Biochemist: The target is archaeal translation initiation factor 1A 1: MTLADLKKPTSRATPSTEETFTRVRTPRRENNEILATVESLLGANRLRLRCMDGVVRMGRIPGSMKKKTWIREGDVVIVVPWEFQNEKADVIWKYTRPQVDWLERKGYLKG

The starting binder is a nanobody, with both chains numbered sequentially: QVQLAETGGGLVQPGGARTLSCAASESLSSDTDLGWYRQAPGKPRELVAEILDEDDIEYGDSLKGRFTISRDNAANTVNLQMNNLAPEDTALYYCNAFEITDDGARYYWGQGTQVTVSS

Computed backbone of the complex, before any changes:
Amino acid sequence: MTLADLKKPTSRATPSTEETFTRVRTPRRENNEILATVESLLGANRLRLRCMDGVVRMGRIPGSMKKKTWIREGDVVIVVPWEFQNEKADVIWKYTRPQVDWLERKGYLKG
Amino acid sequence: QVQLAETGGGLVQPGGARTLSCAASESLSSDTDLGWYRQAPGKPRELVAEILDEDDIEYGDSLKGRFTISRDNAANTVNLQMNNLAPEDTALYYCNAFEITDDGARYYWGQGTQVTVSS
């Protein structure tokens, strides 16, 4: 295999066994973003969230987030607490399992 | 920067109806959640209704089907039809736009319009 084989001038995805990882999104403190684990589903788009700041919050899944993904118990998410009611938060991102593994390795989930 | 302007508030009799309207200063993407919140005196701000599109509407817990939210993307408006109003519905009603971007969540709020239901 030559260095030229490593250059891919097309945008076509390769079927190789090597996986190109997208950078894992991390919470941005300037935006009040917090990592949380979905502790339980409460119905009606509501979640009990164990947030990494130590607060248990009631999470809401916004319509724009529901359009993108399904959230299940045990998922790791990014949430934004409500300005006027800090015990509530909106879910704005959900991680895949490989991304959660990455977060664990980098120490983001050690509270 | 998106600006939101509410209209339609005022004094209403019990059992009455009222439509609130919220106009956005610029076109909003189809991925922007639009909604109405309210804050009664001494209470926290609470969700009244939120709409992404006709298949994705959420209402607050205490409304019992009396309120209907709709969205007119061509007019850049979101409307709240309120029926069978009661004194407990007296509140300052806020329009909200919420979008999730690569840089995070962005929240936009109007200044609010007062709805007062006479007792």

Structural biologist: All structures and binding effects here are computed predictions, not experimental findings.

Biochemist: Is Asp103→Gln with Tyr107→Asn, both in the binder's CDR3, a favourable change to the starting design?

Structural biologist: No, it is predicted to be very unfavourable. Gln103 loses the backbone hydrogen bond to target Asn31. Asn107 still hydrogen-bonds to target Asp90, but gives up the ring's contact with Val80. This mutant cannot separate the two effects, and the starting design remains our reference.

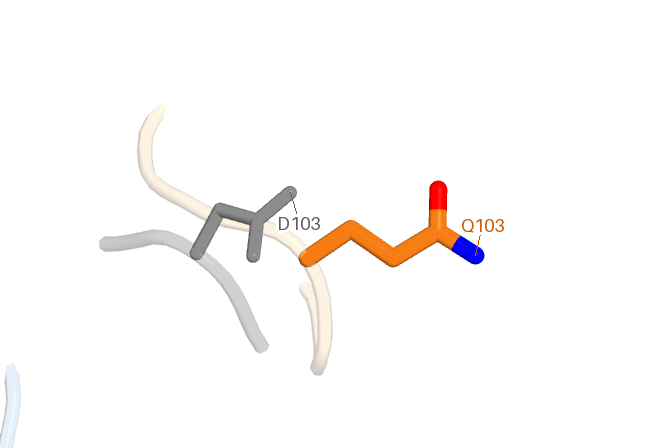
Asp103→Gln, with the old binder overlaid on the new pose and no target residue near enough to draw; in close-ups, old side chains are gray, new ones orange and target residues blue. The close-ups each come from a single predicted structure, whose polar contacts are dashed; the text goes by what most predictions agree on, which may be fewer bonds.

Biochemist: Is binding enhanced by Asp56→Tyr in CDR2?

Structural biologist: Yes, enhanced in the prediction, so this becomes the reference. A salt bridge to target Lys66 gives way to a ring lying against Lys66 and Lys67, whose long hydrocarbon stems probably suit it. Binder Glu50 and Glu58 also gain hydrogen bonds, to the target's Gly63 backbone and Asn45 respectively.

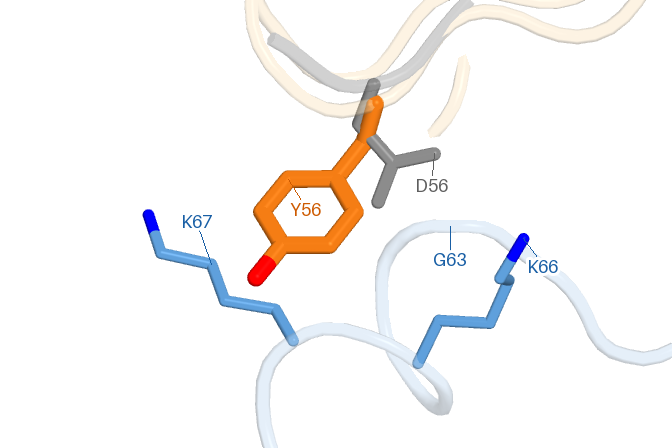
Asp56→Tyr with target Gly63, Lys66 and Lys67.

Biochemist: Would Gly104→Arg in CDR3 make the binder better?

Structural biologist: Probably not; it looks worse. Glycine only grazes the target, whereas arginine hydrogen-bonds to its Asn31. But the pose shifts and binder Asp33 loses its hydrogen bonds to target Ser64, which may outweigh the gain.

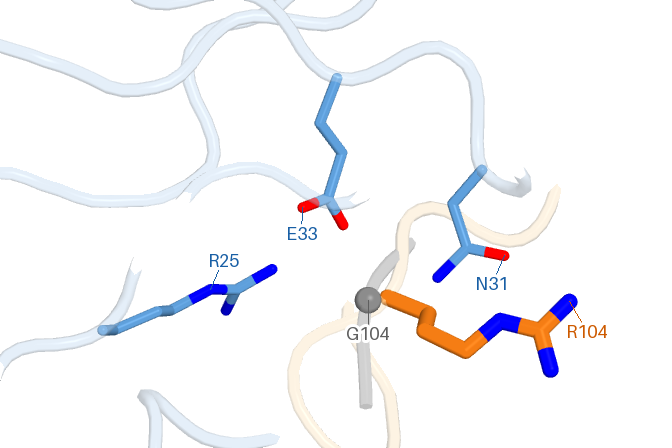
Gly104→Arg with target Arg25, Asn31 and Glu33.

Biochemist: Does Tyr56→Asn disrupt association with the target?

Structural biologist: Yes, predicted association weakens. Asparagine hardly reaches the target where the ring covered two lysines, and the hydrogen bonds that arrive with Tyr56 disappear. That suggests the ring itself helps, beyond simply removing aspartate's charge.

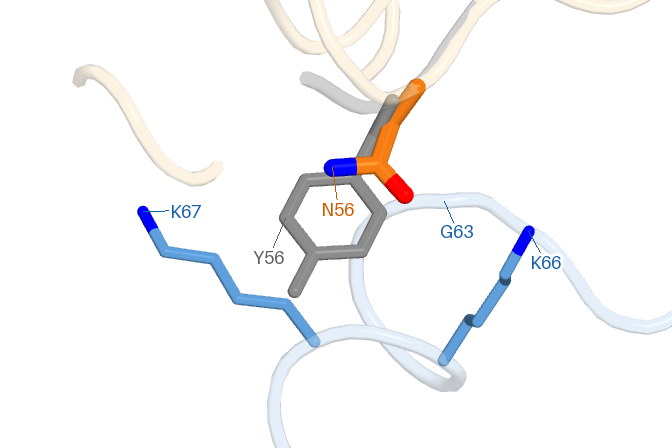
Tyr56→Asn with target Gly63, Lys66 and Lys67.

Biochemist: Verdict on Tyr107→Met?

Structural biologist: Strongly detrimental, as modelled. Tyrosine rests against target Val80 and hydrogen-bonds to Asp90. Methionine has neither ring nor hydroxyl, and the mutant cannot be placed reliably, so its contacts are unknown.

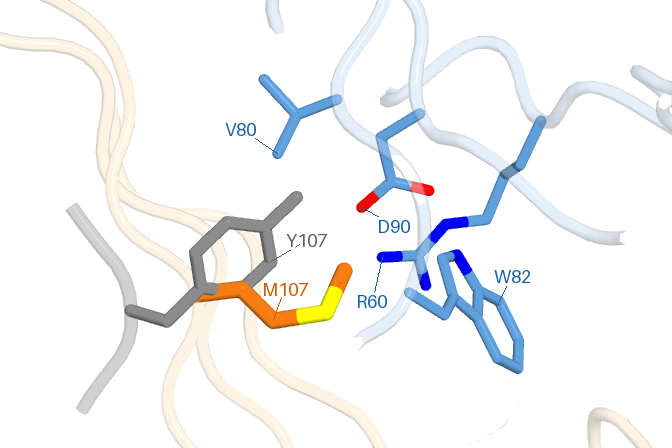
Tyr107→Met with target Arg60, Val80, Trp82 and Asp90.

Biochemist: Is Glu58→Gln in CDR2, together with Asp103→Val, favourable?

Structural biologist: No, the prediction is far worse. Gln58 loses the salt bridge to target Arg60 and the bond to Asn45, reaching the Ala44 backbone instead. The backbone hydrogen bond at binder position 103 moves from target Asn31 to Arg28. The lost charge pair is a plausible cause, but is not isolated.

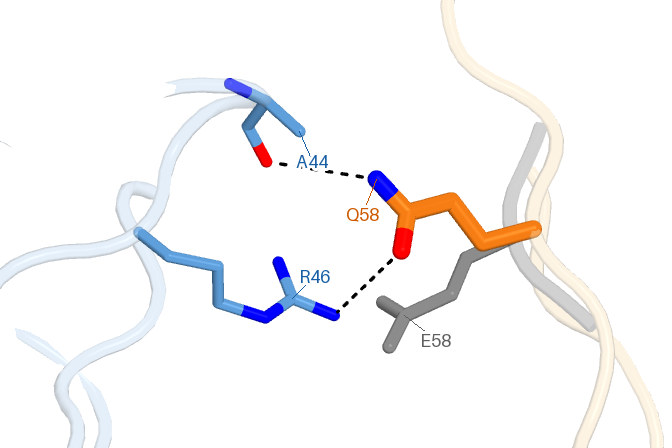
Glu58→Gln with target Ala44 and Arg46, the old binder overlaid on the new pose.

Biochemist: Does Asp33→Thr in CDR1, with Ile100→Leu in CDR3, enhance binding?

Structural biologist: No, predicted binding is greatly diminished. Asp33 hydrogen-bonds to the backbone of target Gly63 and Ser64, at the start of a helix, where an acid is often welcome. Threonine makes no lasting contact. Leu100 retains isoleucine's contacts with target Met65 and Ile92, so I suspect position 33, without proof.

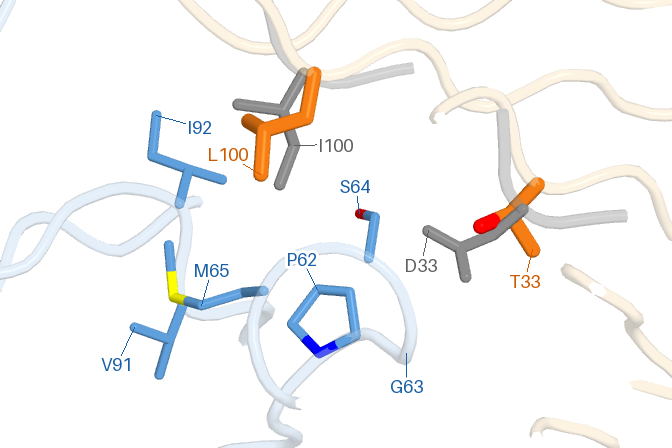
Ile100→Leu and Asp33→Thr with target Pro62, Gly63, Ser64, Met65 and Ile92.

Biochemist: Would Glu58→Arg improve the binder?

Structural biologist: Probably not; it looks much worse. The salt bridge with target Arg60 is replaced by two positive charges close together, and the bond to Asn45 goes. Repulsion is the likely explanation.

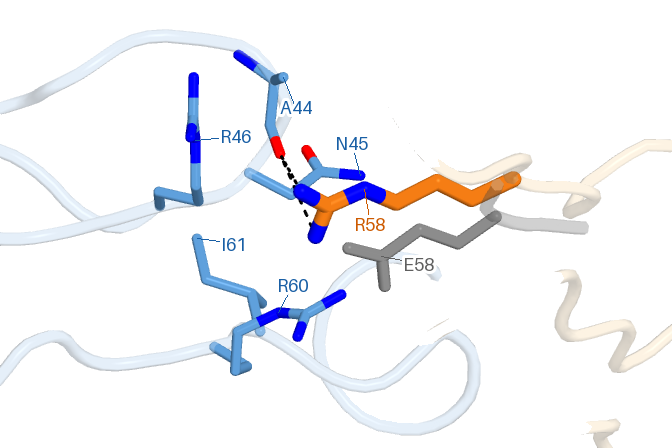
Glu58→Arg with target Asn45, Arg46 and Arg60.

Biochemist: Does Ala105→Gly in CDR3 disrupt association?

Structural biologist: Yes, severely, in the model. Alanine's methyl sits against target Ile92, which glycine only brushes. Glycine may also loosen the loop, but the contacts alone hardly explain so large a drop.

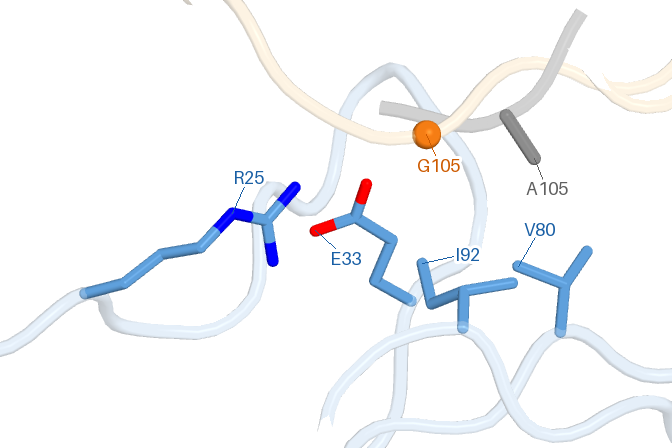
Ala105→Gly with target Arg25, Glu33, Val80 and Ile92.

Biochemist: Your verdict on Leu52→Pro in CDR2?

Structural biologist: Predicted to be highly detrimental. Leucine spans target Gly63, Ser64 and Lys67; proline reaches only Gly63, and binder Tyr56 loses Lys67 too. Proline's short reach and constrained backbone could both contribute.

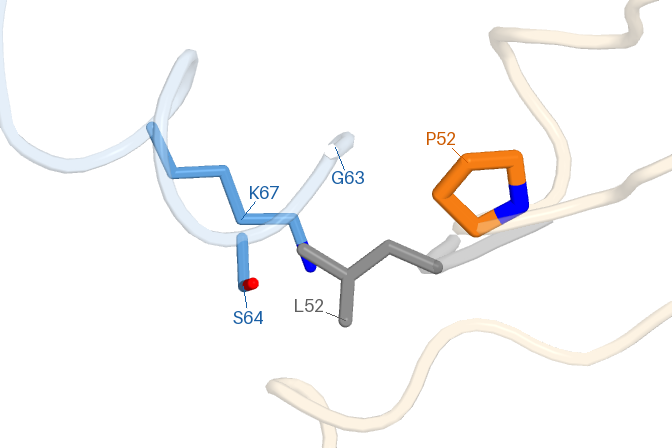
Leu52→Pro with target Gly63, Ser64 and Lys67.

Biochemist: Could you say whether Leu52→Phe with Tyr56→Asn is favourable?

Structural biologist: No, it is computed to be very unfavourable. Phe52 touches the same three target residues as leucine, while Asn56 exchanges the two lysines for Gly63. Asn56 is already worse alone, and phenylalanine evidently fails to rescue it.

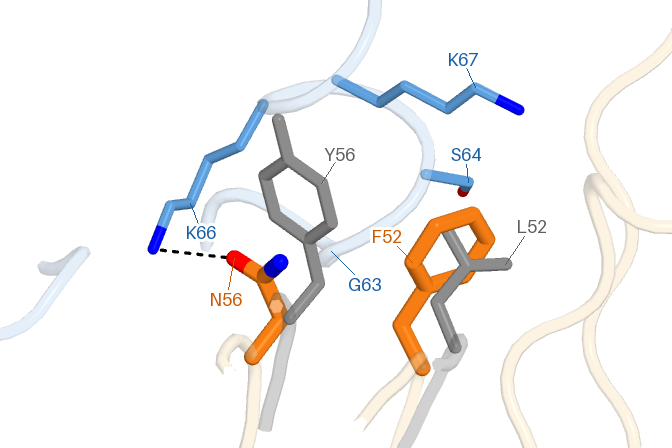
Leu52→Phe and Tyr56→Asn with target Gly63, Ser64, Lys66 and Lys67.

Biochemist: Is binding enhanced by Ile100→Arg?

Structural biologist: No, it is predicted to diminish. Arginine keeps the contacts with target Met65 and Ile92 but brings its charge near Lys68. A greasy patch bordered by lysine seems to prefer an uncharged side chain.

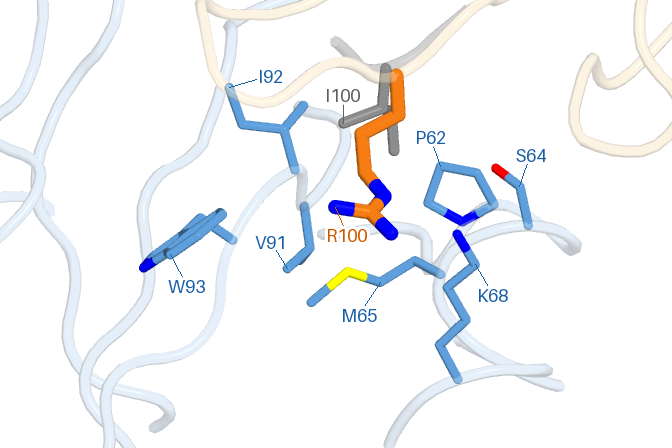
Ile100→Arg with target Met65, Lys68 and Ile92.

Biochemist: Would Asp31→Asn in CDR1, plus Leu52→Val, make a better binder?

Structural biologist: Probably not; it looks far worse. Asn31 improves on aspartate's glancing contact by hydrogen-bonding to target Lys67. Val52 leaves Ser64 and Lys67 for Pro62 and a backbone bond with Gly63. Meanwhile binder Asp33 loses its bonds to target Ser64, perhaps the real cost, though either mutation could be responsible.

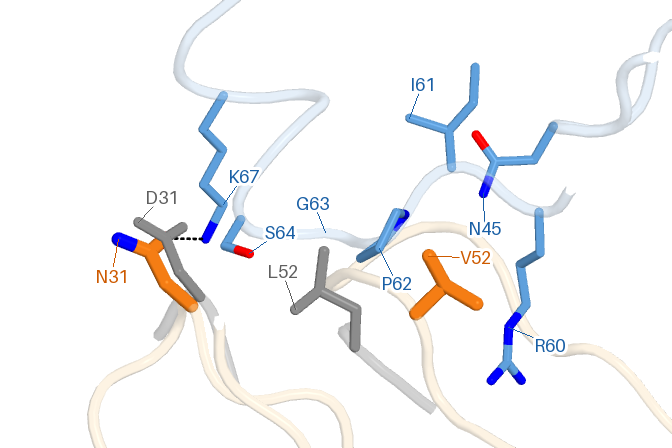
Leu52→Val and Asp31→Asn with target Pro62, Gly63, Ser64 and Lys67, the old binder overlaid on the new pose.

Biochemist: Do Tyr56→Thr and Tyr107→Ile together disrupt association?

Structural biologist: Yes, drastically, according to the prediction, and no dependable pose emerges. One ring is removed from target Lys66 and Lys67, the other from Val80 and Asp90. Short, branched side chains probably cannot stand in, but I cannot divide the blame.

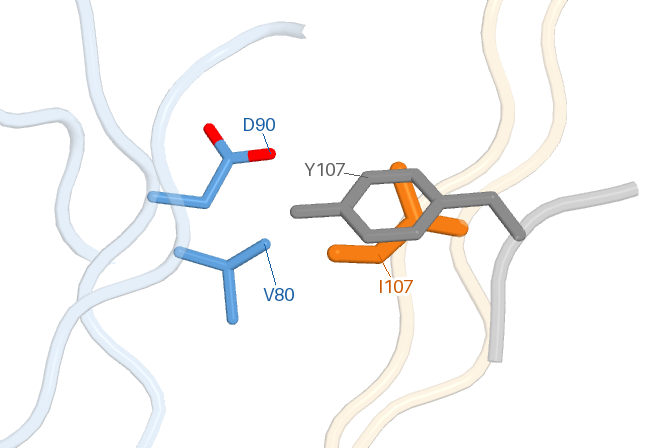
Tyr107→Ile with target Val80 and Asp90.

Biochemist: Verdict on Leu52→Tyr with Ile100→Trp?

Structural biologist: Very detrimental, as computed. The old side chains fit against the target's Gly63–Lys67 helix and Ile92. Two bulky rings might crowd that fit, but the mutant's placement is too uncertain to tell.

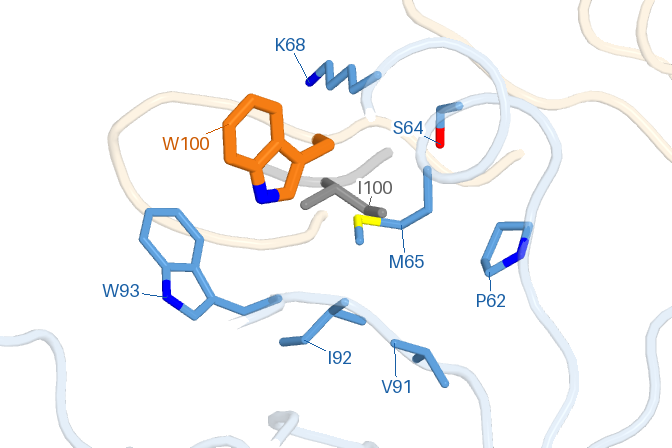
Ile100→Trp with target Pro62, Met65, Ile92 and Trp93, the mutant overlaid on the earlier pose.

Biochemist: Is Glu50→Phe in CDR2 a favourable change?

Structural biologist: Yes, it is predicted to be favourable, and joins Tyr56 in the reference. Glutamate's salt bridge to target Arg60 and hydrogen bond to Gly63 are replaced by a ring against Arg60 and Pro62. Arginine and proline both offer good surfaces for aromatics, which may repay the lost bonds. Binder Asp31 also gains a salt bridge to target Lys67.

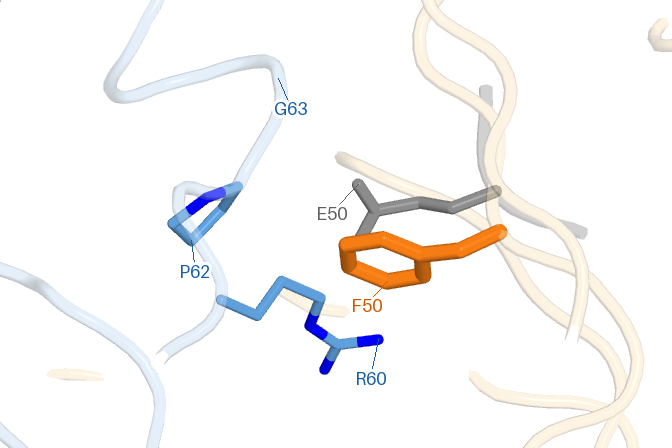
Glu50→Phe with target Arg60, Pro62 and Gly63.

Biochemist: Does Phe50→Leu with Tyr107→Leu enhance binding?

Structural biologist: No, modelled binding falls sharply, with no trustworthy pose. The mutant gives up the ring on target Arg60 and Pro62, and the hydroxyl bonded to Asp90. Since every mutant lacking Tyr107 fares badly, this says little about Leu50 itself.

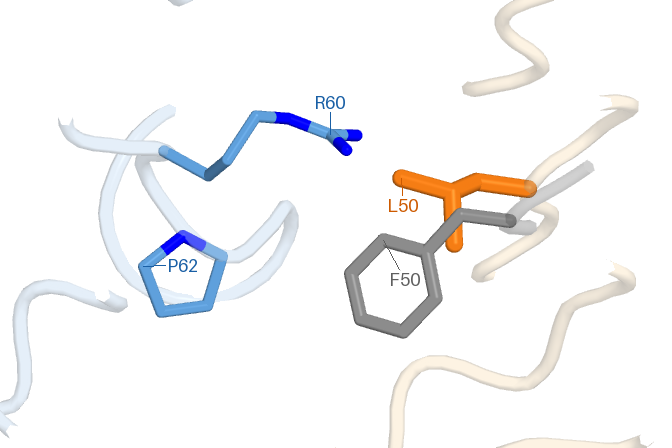
Phe50→Leu with target Arg60 and Pro62.

Biochemist: Would Leu28→Ile in CDR1, with Phe98→Leu in CDR3, improve the binder?

Structural biologist: Probably, yes; it looks better, and both enter the reference. Neither residue at binder position 28 holds a contact with the target. Leu98 keeps target Pro62 but releases Asp90, while binder Ile100 gains Pro62 and Ala105 gains Ile92. The smaller side chain may let CDR3 settle, although neither mutation is tested alone.

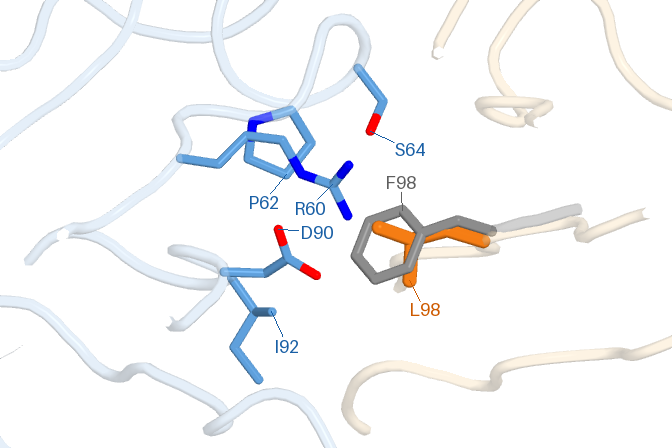
Phe98→Leu with target Arg60, Pro62, Asp90 and Ile92.

Biochemist: Does Asp103→Gln on its own disrupt association?

Structural biologist: No, predicted association is essentially unaffected, so the reference keeps aspartate. Both residues bond to target Arg28 through their own backbone, probably why the side chain matters little. This points to Tyr107→Asn as the trouble in the first mutant, albeit on a different background.

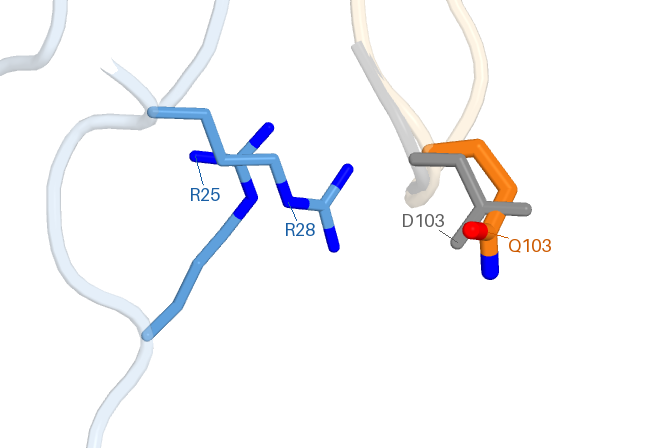
Asp103→Gln with target Arg25 and Arg28.

Biochemist: Which design is best overall?

Structural biologist: The one carrying Leu28→Ile, Glu50→Phe, Asp56→Tyr and Phe98→Leu, predicted to be far better than the start, with a confidently modelled interface.

Its sequence is: QVQLAETGGGLVQPGGARTLSCAASESISSDTDLGWYRQAPGKPRELVAFILDEDYIEYGDSLKGRFTISRDNAANTVNLQMNNLAPEDTALYYCNALEITDDGARYYWGQGTQVTVSS

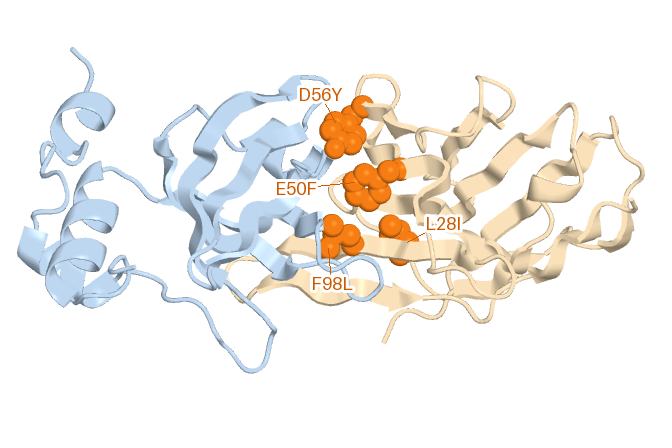
The final complex, with the target pale blue, the binder pale orange and side chains that differ from the start as orange spheres.

Biochemist: So what does this target want from a binder?

Structural biologist: The predictions favour close coverage of the target's Arg60–Lys67 stretch: aromatic rings at binder positions 50 and 56, leucine at 52, and Asp33 bonding to the start of the helix. In CDR3 they favour moderate-sized aliphatic residues at 98 and 100 around target Pro62, Met65 and Ile92, alanine at 105 against Ile92, and Tyr107 spanning Val80 and Asp90. Binder Glu58 suits the basic surface, finally pairing with target Arg46, while framework Leu47 and Trp109, never varied, cover target Trp82 and Phe84. Position 103 accepts glutamine as well as aspartate.

They disfavour arginine at binder positions 58, 100 and 104, proline at 52, glycine at 105, and the loss of either Tyr56 or Tyr107. Although this face of the target is rich in positive charge, rings are twice predicted to serve better than the salt-bridging acids they replace.